Mutating a minibinder against bacteriocin UviA

The target is bacteriocin UviA: MELYFLLQKAQSGNEESTINLFFKFHPAIKKLSRNLHYEEAETDLTIAFLEFIRNIDLNLFSNHSDGQVVNFICKFLKNKSVDLFRKHVLGFKPSVEVNDSLLYDHSIPSLDSEIFVYTLLSTLPQLQREVIIKKFIHSFTDREIAKLLGISRQAVNRAKNRGLKNLRKALEKDKIS

The starting minibinder is: NAEEIRREYEAMSDDELLDKLGFLIAVLGLYVSIFEAGPGDDEYVEELVANVEMRIEMIMEILIERAEREARERR

Folding the sequences together gives this model.
Amino acid sequence: MELYFLLQKAQSGNEESTINLFFKFHPAIKKLSRNLHYEEAETDLTIAFLEFIRNIDLNLFSNHSDGQVVNFICKFLKNKSVDLFRKHVLGFKPSVEVNDSLLYDHSIPSLDSEIFVYTLLSTLPQLQREVIIKKFIHSFTDREIAKLLGISRQAVNRAKNRGLKNLRKALEKDKIS
Amino acid sequence: NAEEIRREYEAMSDDELLDKLGFLIAVLGLYVSIFEAGPGDDEYVEELVANVEMRIEMIMEILIERAEREARERR
């Protein structure tokens, strides 16, 4: 698929093209955000990406090759990640705060609500829950989690895998009941 | 239903939508990993993934619409 054409469509208001571009660059966003070591890094880069593809001056592209588009977008993401690193990491410690004050609503929540997700996570033993939250909600690497919790990377991986299997079982019981 | 969800999101500020978008992307990663951790025929987990994908798409649509409206009004 020609990325330049997709970018042109996204700027003309085509939402499918915008979403398609996001999913094509999501691996790069995720990789760069891991290097930033703060809680909202992936979210911040995603926001920057969406604003960039909407506002970029298409005349900056001297040719329309996919290679030029990839290079330009990845350069933007790299430059933005440096800016976010200066802003959030040089004087900012990673936070692992979970808002335990969220009220538990016994009505059937939407499947993707924060209440549903954190209620599901509450079924896990503490170590598994902490590892899952840090890994998936806060986007820490296994190495970073091991350092933050004072355990081996192997122990992090085991807790993660056990946590995922337990969450799968919890969802199967919810489906059955 | 989708209409109620969209009305909820349309009532949110840009900052609130961006926070929600970030959370949904995190949850997508979690649900996909849960799906991969077990047998490949779990329709319920597939529904969770699809629902999260739909919500992400909806938020992105709203944010784009708002940005386009703002651009027109400033010109």

Every structure and every effect on binding described here is predicted by computation, not measured.

Problem 1. Binder Ile34, in helix 2, rests against target Leu167, Arg168 and Leu171, and its backbone hydrogen bonds to Arg168. What does I34W do?

Solution. The design ranks far lower than the starting sequence, which remains the parent, the best design so far. No reliable binding position emerges. The bulky indole probably cannot fit the space isoleucine fills.

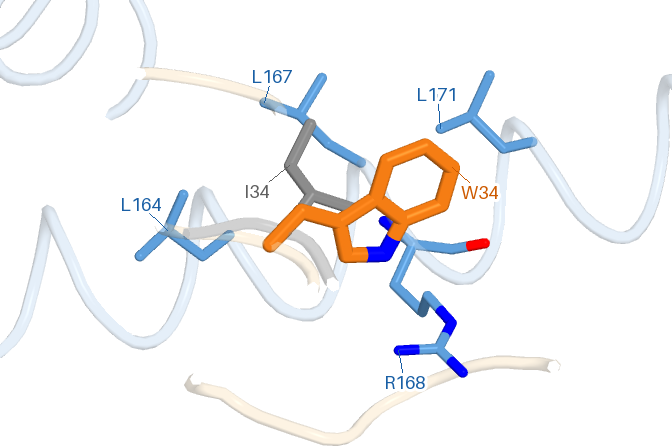
I34W beside target Leu164, Leu167, Arg168 and Leu171, with the old side chain gray, the new one orange and target residues blue. In every panel, a dashed line is a polar contact in that particular model; the text follows the consensus of the predictions, so the two can differ.

Problem 2. Binder Glu46, in helix 3, has no lasting contact with the target. How does the charge reversal E46R fare?

Solution. The predicted effect is positive, and E46R joins the parent. Arg46 finds no lasting partner either, while the binder shifts and its Tyr44 loses a hydrogen bond to target Asp174. These contacts do not explain the gain.

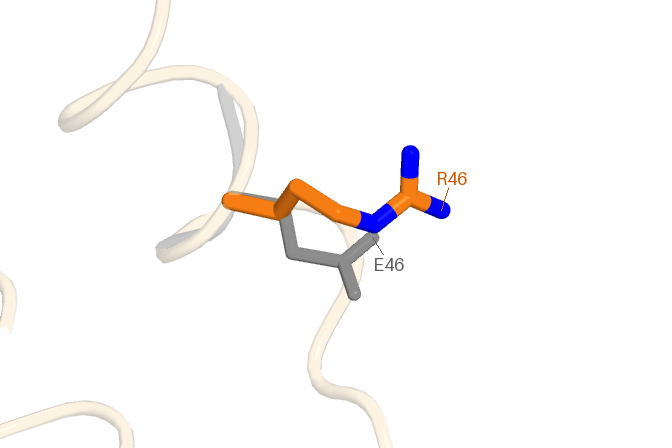
E46R, with no target residue near enough to draw.

Problem 3. In this parent, binder Ile34 touches target Leu167 and Arg168. What follows from I34E?

Solution. The modelled interaction gets much weaker, and the binder cannot be placed with confidence. Although glutamate can pair with arginine, burying a charge beside leucine likely costs too much.

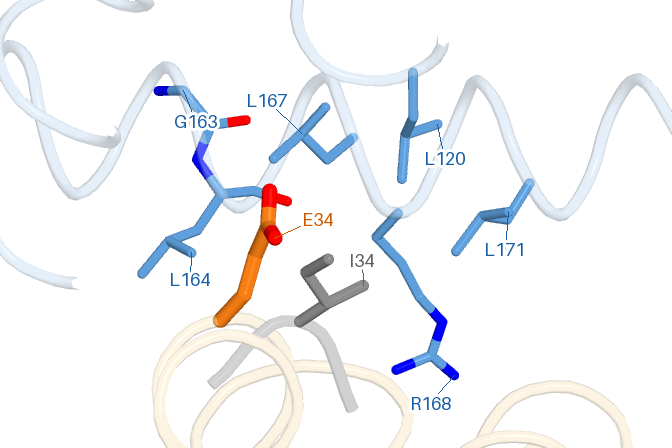
I34E among target Leu120, Leu164, Leu167, Arg168 and Leu171.

Problem 4. The backbone of binder loop residue Pro39 hydrogen bonds to target Arg168, while Ala50 and Ile64 in binder helix 3 lack regular target contacts. How do P39W, A50W and I64V perform together?

Solution. This design ranks worse and is set aside. The binder moves, but Trp39 keeps the backbone bond and the other two positions stay unengaged. The contacts offer no cause, and no single mutation can be blamed.

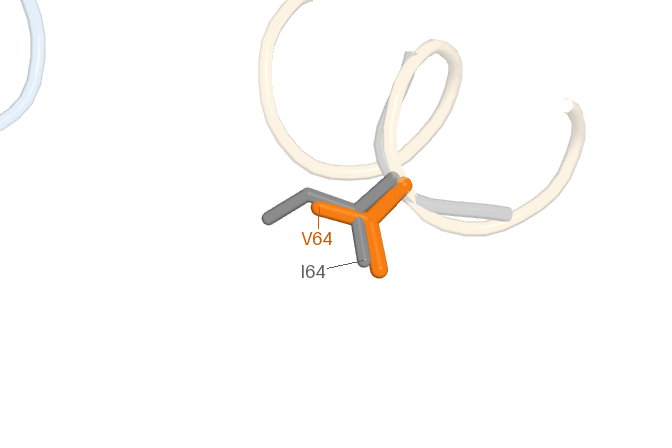
I64V, with no target residue within drawing range.

Problem 5. Binder Ala26, in helix 2, sits against target Ile137. What happens with A26L?

Solution. The predicted effect is negative, so alanine stays. Leu26 reaches target His37 as well as Ile137, and the binder repositions. The extra bulk may push the helix away from a better fit.

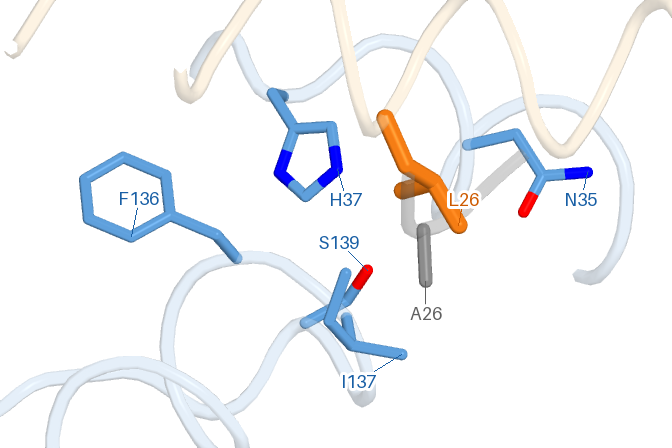
A26L near target Asn35, His37, Phe136, Ile137 and Ser139.

Problem 6. Binder Ile34 lies against target Leu167 and Arg168. How does swapping in its isomer, I34L, compare?

Solution. It ranks far below the parent, with no dependable bound arrangement. Leucine matches isoleucine in size and hydrophobicity but branches farther from the backbone. Together with tryptophan and glutamate, this suggests that the site selects for isoleucine's particular shape.

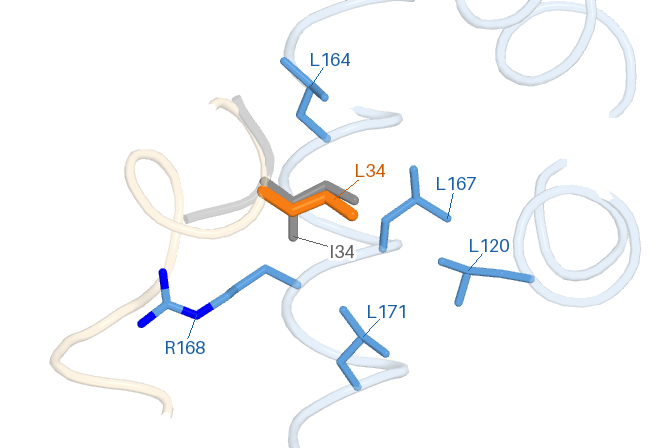
I34L with target Leu120, Leu164, Leu167, Arg168 and Leu171.

Problem 7. Binder Ala37, in helix 2, meets target Leu164 and Lys165. What is the effect of A37N?

Solution. The predicted effect is strongly negative, and the mutation is dropped. The binder's placement becomes uncertain. A spot that suits a methyl group probably has little room for a larger, polar amide.

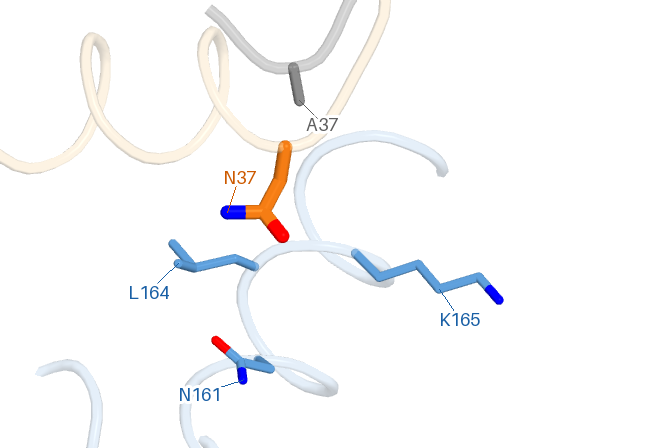
A37N beside target Asn161, Leu164 and Lys165.

Problem 8. Binder Val45, in helix 3, contacts target Leu171. Where does V45I rank?

Solution. It ranks higher, giving a parent with E46R and V45I. Ile45 touches target Arg168 as well as Leu171, and as the binder adjusts, its Leu48 meets target Phe116. The added carbon plausibly extends the nonpolar packing while preserving valine's branching.

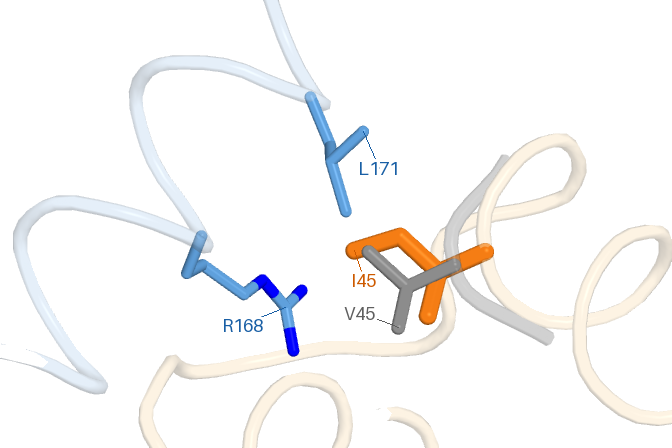
V45I next to target Arg168 and Leu171.

Problem 9. Binder Arg46, Val49 and Glu68, all in helix 3, make no consistent target contact. What comes of combining R46Q, V49I and E68R?

Solution. The design ranks much worse, so the parent stands. None of the new residues engages the target, but the binder shifts. Its Leu30 gains target Ile132 and its Tyr44 gains target Lys175. Meanwhile binder Tyr31 and Ala37 lose target Phe116 and Lys165, respectively, and binder Gly38 loses a backbone hydrogen bond to target Arg168. Those losses may matter, but cannot be traced to one mutation.

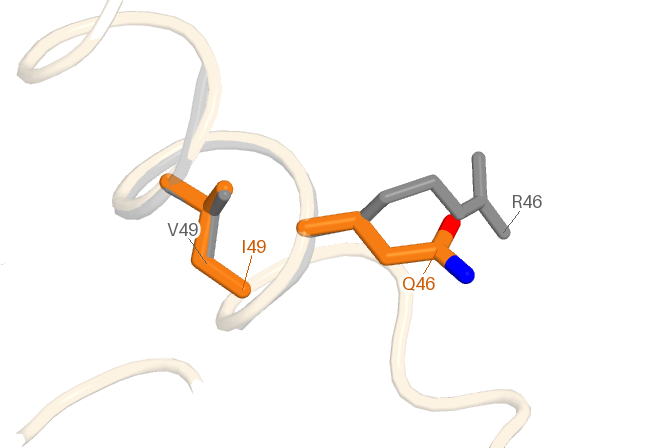
R46Q and V49I, with no target residue close enough to show.

Problem 10. Binder Tyr31, in helix 2, leans on target Phe116. What does Y31F change?

Solution. The ranking is about level, and the parent keeps tyrosine. Phe31 holds on to target Phe116 and adds Leu111 in a shifted complex. The hydroxyl seems to matter little.

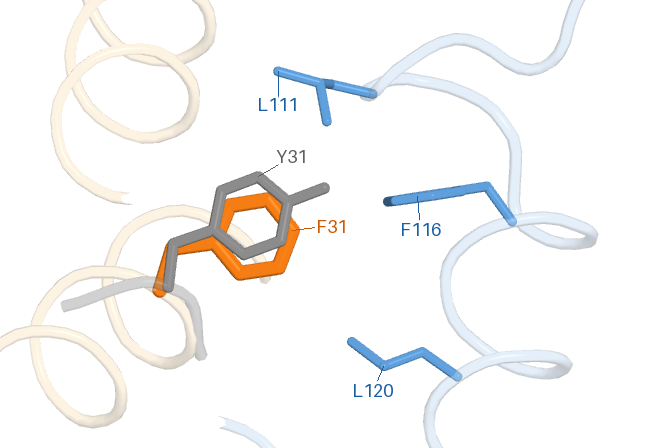
Y31F near target Leu111, Phe116 and Leu120.

Problem 11. Binder Val49 has no regular partner on the target. What does V49I do alone?

Solution. The modelled interaction is essentially unchanged, and valine is retained. The binder moves, yet Ile49 gains no lasting contact. The drop in Problem 9 therefore likely involves R46Q, E68R or the combination.

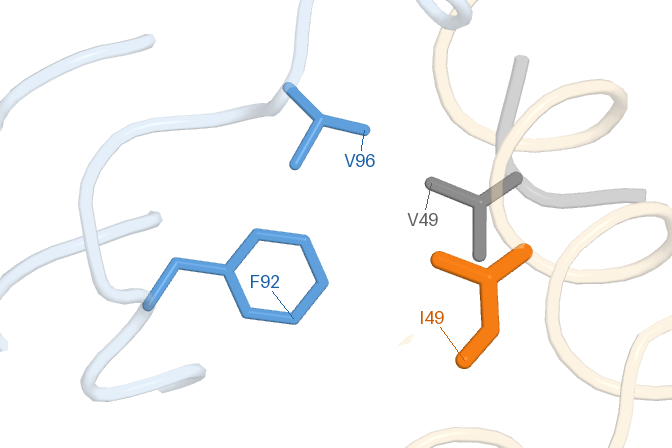
V49I with target Phe92 and Val96.

Problem 12. Binder Gly29, in helix 2, only grazes target Phe136. How does G29V turn out?

Solution. The predicted effect is roughly neutral, and the mutation is not adopted. Val29 now packs against target Phe136, while a shift brings binder Phe23 to target Ser113 and binder Tyr44 to target Lys175. Added contacts alone evidently do not ensure a better rank.

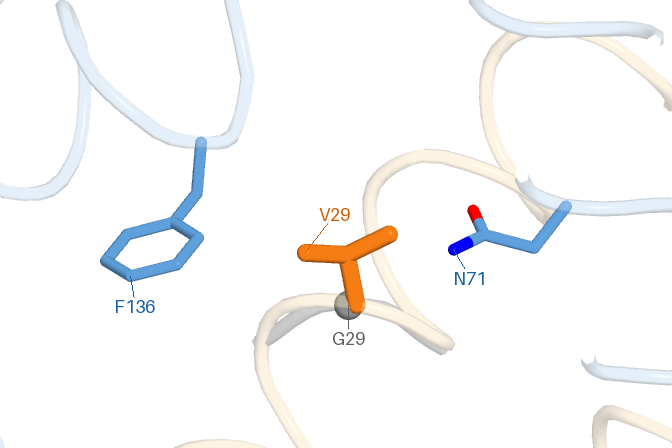
G29V beside target Asn71 and Phe136.

Problem 13. Binder Tyr31 touches target Phe116, binder Ala37 touches target Leu164 and Lys165, and Val52 in binder helix 3 has no persistent target contact. What results from Y31N, A37L and V52I?

Solution. The modelled interaction gets far weaker, and all three are discarded. No trustworthy complex is predicted. Crowding at position 37 would agree with A37N, though losing the ring at 31 or enlarging 52 could contribute.

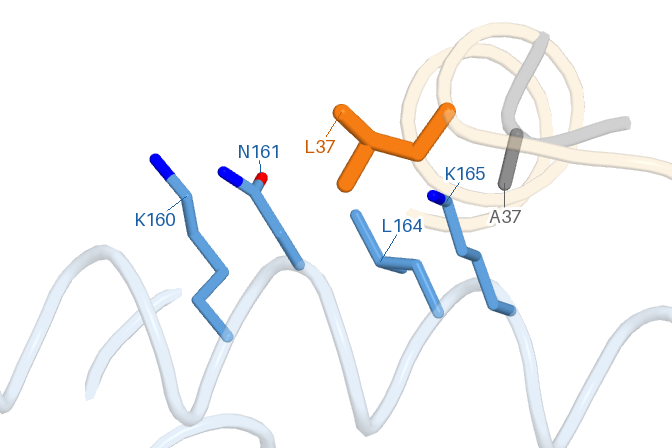
A37L among target Lys160, Asn161, Leu164 and Lys165.

Problem 14. In binder helix 2, Ala26 contacts target Ile137 and Ser33 contacts target Phe136 and Leu164. Ala67, in binder helix 3, has no stable target contact. How do A26G, S33D and A67E fare together?

Solution. The design ranks better, and all three enter the parent. Gly26 just brushes target Phe136 and Ile137, Asp33 keeps serine's partners, and Glu67 skims target Lys75. As the binder resettles, its Phe23 gains target Ile137, its Leu30 gains target Ile132 and its Asp42 forms a salt bridge with target Lys175, while its Tyr31 leaves target Phe116. Closer seating of helix 2 or added negative charge may help, but the mutations' contributions cannot be separated.

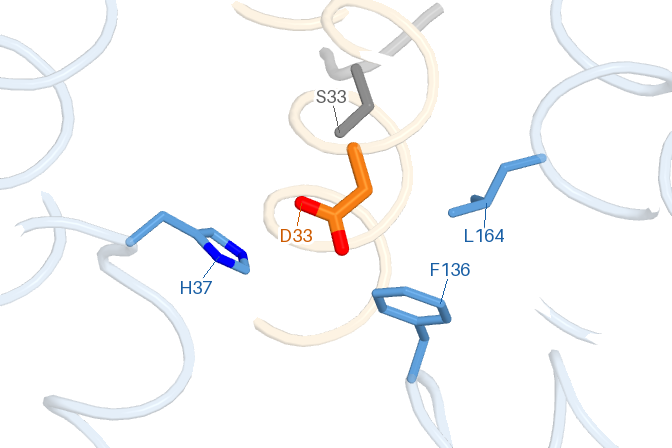
S33D near target His37, Phe136 and Leu164.

Problem 15. Binder Glu67 lightly touches target Lys75. What does E67R do?

Solution. The design ranks lower, so glutamate stays. The binder shifts, and Arg67 has no sustained target contact. A weak attraction to the lysine may have become repulsion, though the original contact is marginal.

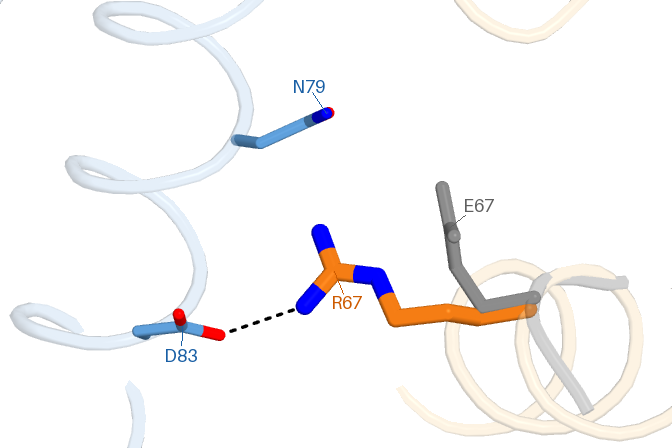
E67R with target Asn79 and Asp83.

The best design overall carries A26G, S33D, V45I, E46R and A67E. It ranks far higher than the start, and its interface is predicted with confidence.

Its sequence is: NAEEIRREYEAMSDDELLDKLGFLIGVLGLYVDIFEAGPGDDEYIRELVANVEMRIEMIMEILIEREEREARERR

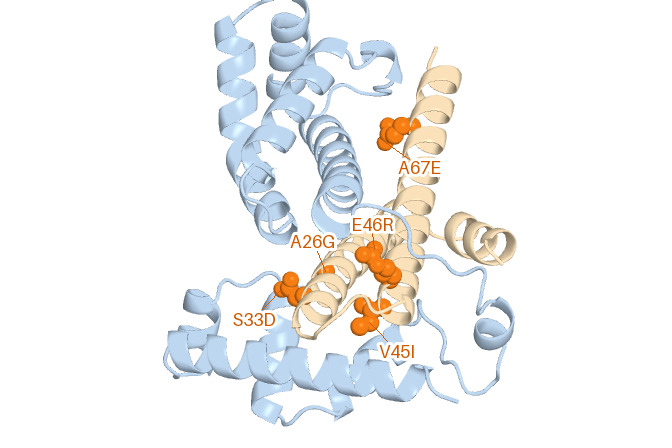
The whole final complex, with the target pale blue, the binder pale orange and side chains that differ from the start as orange spheres.

The predictions favor a closely fitted, mostly nonpolar face on binder helix 2. Its Phe23 covers target Glu114, Val117, Tyr118 and Ile137, its Val27 meets target Val117, and its Leu30 meets target Ile132 and Phe136. Binder position 34 appears to need isoleucine against target Leu167, Arg168 and Leu171, with small residues preferred at 26 and 37.

On binder helix 3, the predictions favor isoleucine at 45, which joins Leu48 on target Leu171, while binder Tyr44 rests on target Lys175. Polar contacts complete the modelled interface: the backbone of binder Phe35, Gly38 and Pro39 hydrogen bonds to target Arg168, and binder Asp42 and Arg55 form salt bridges with target Lys175 and Asp112, respectively. Binder Arg46 is favored without a clear structural reason, and Gly26, Asp33 and Glu67 as a set. The predictions argue against replacing binder Ile34, even with leucine, against enlarging positions 26 or 37, and against arginine at 67.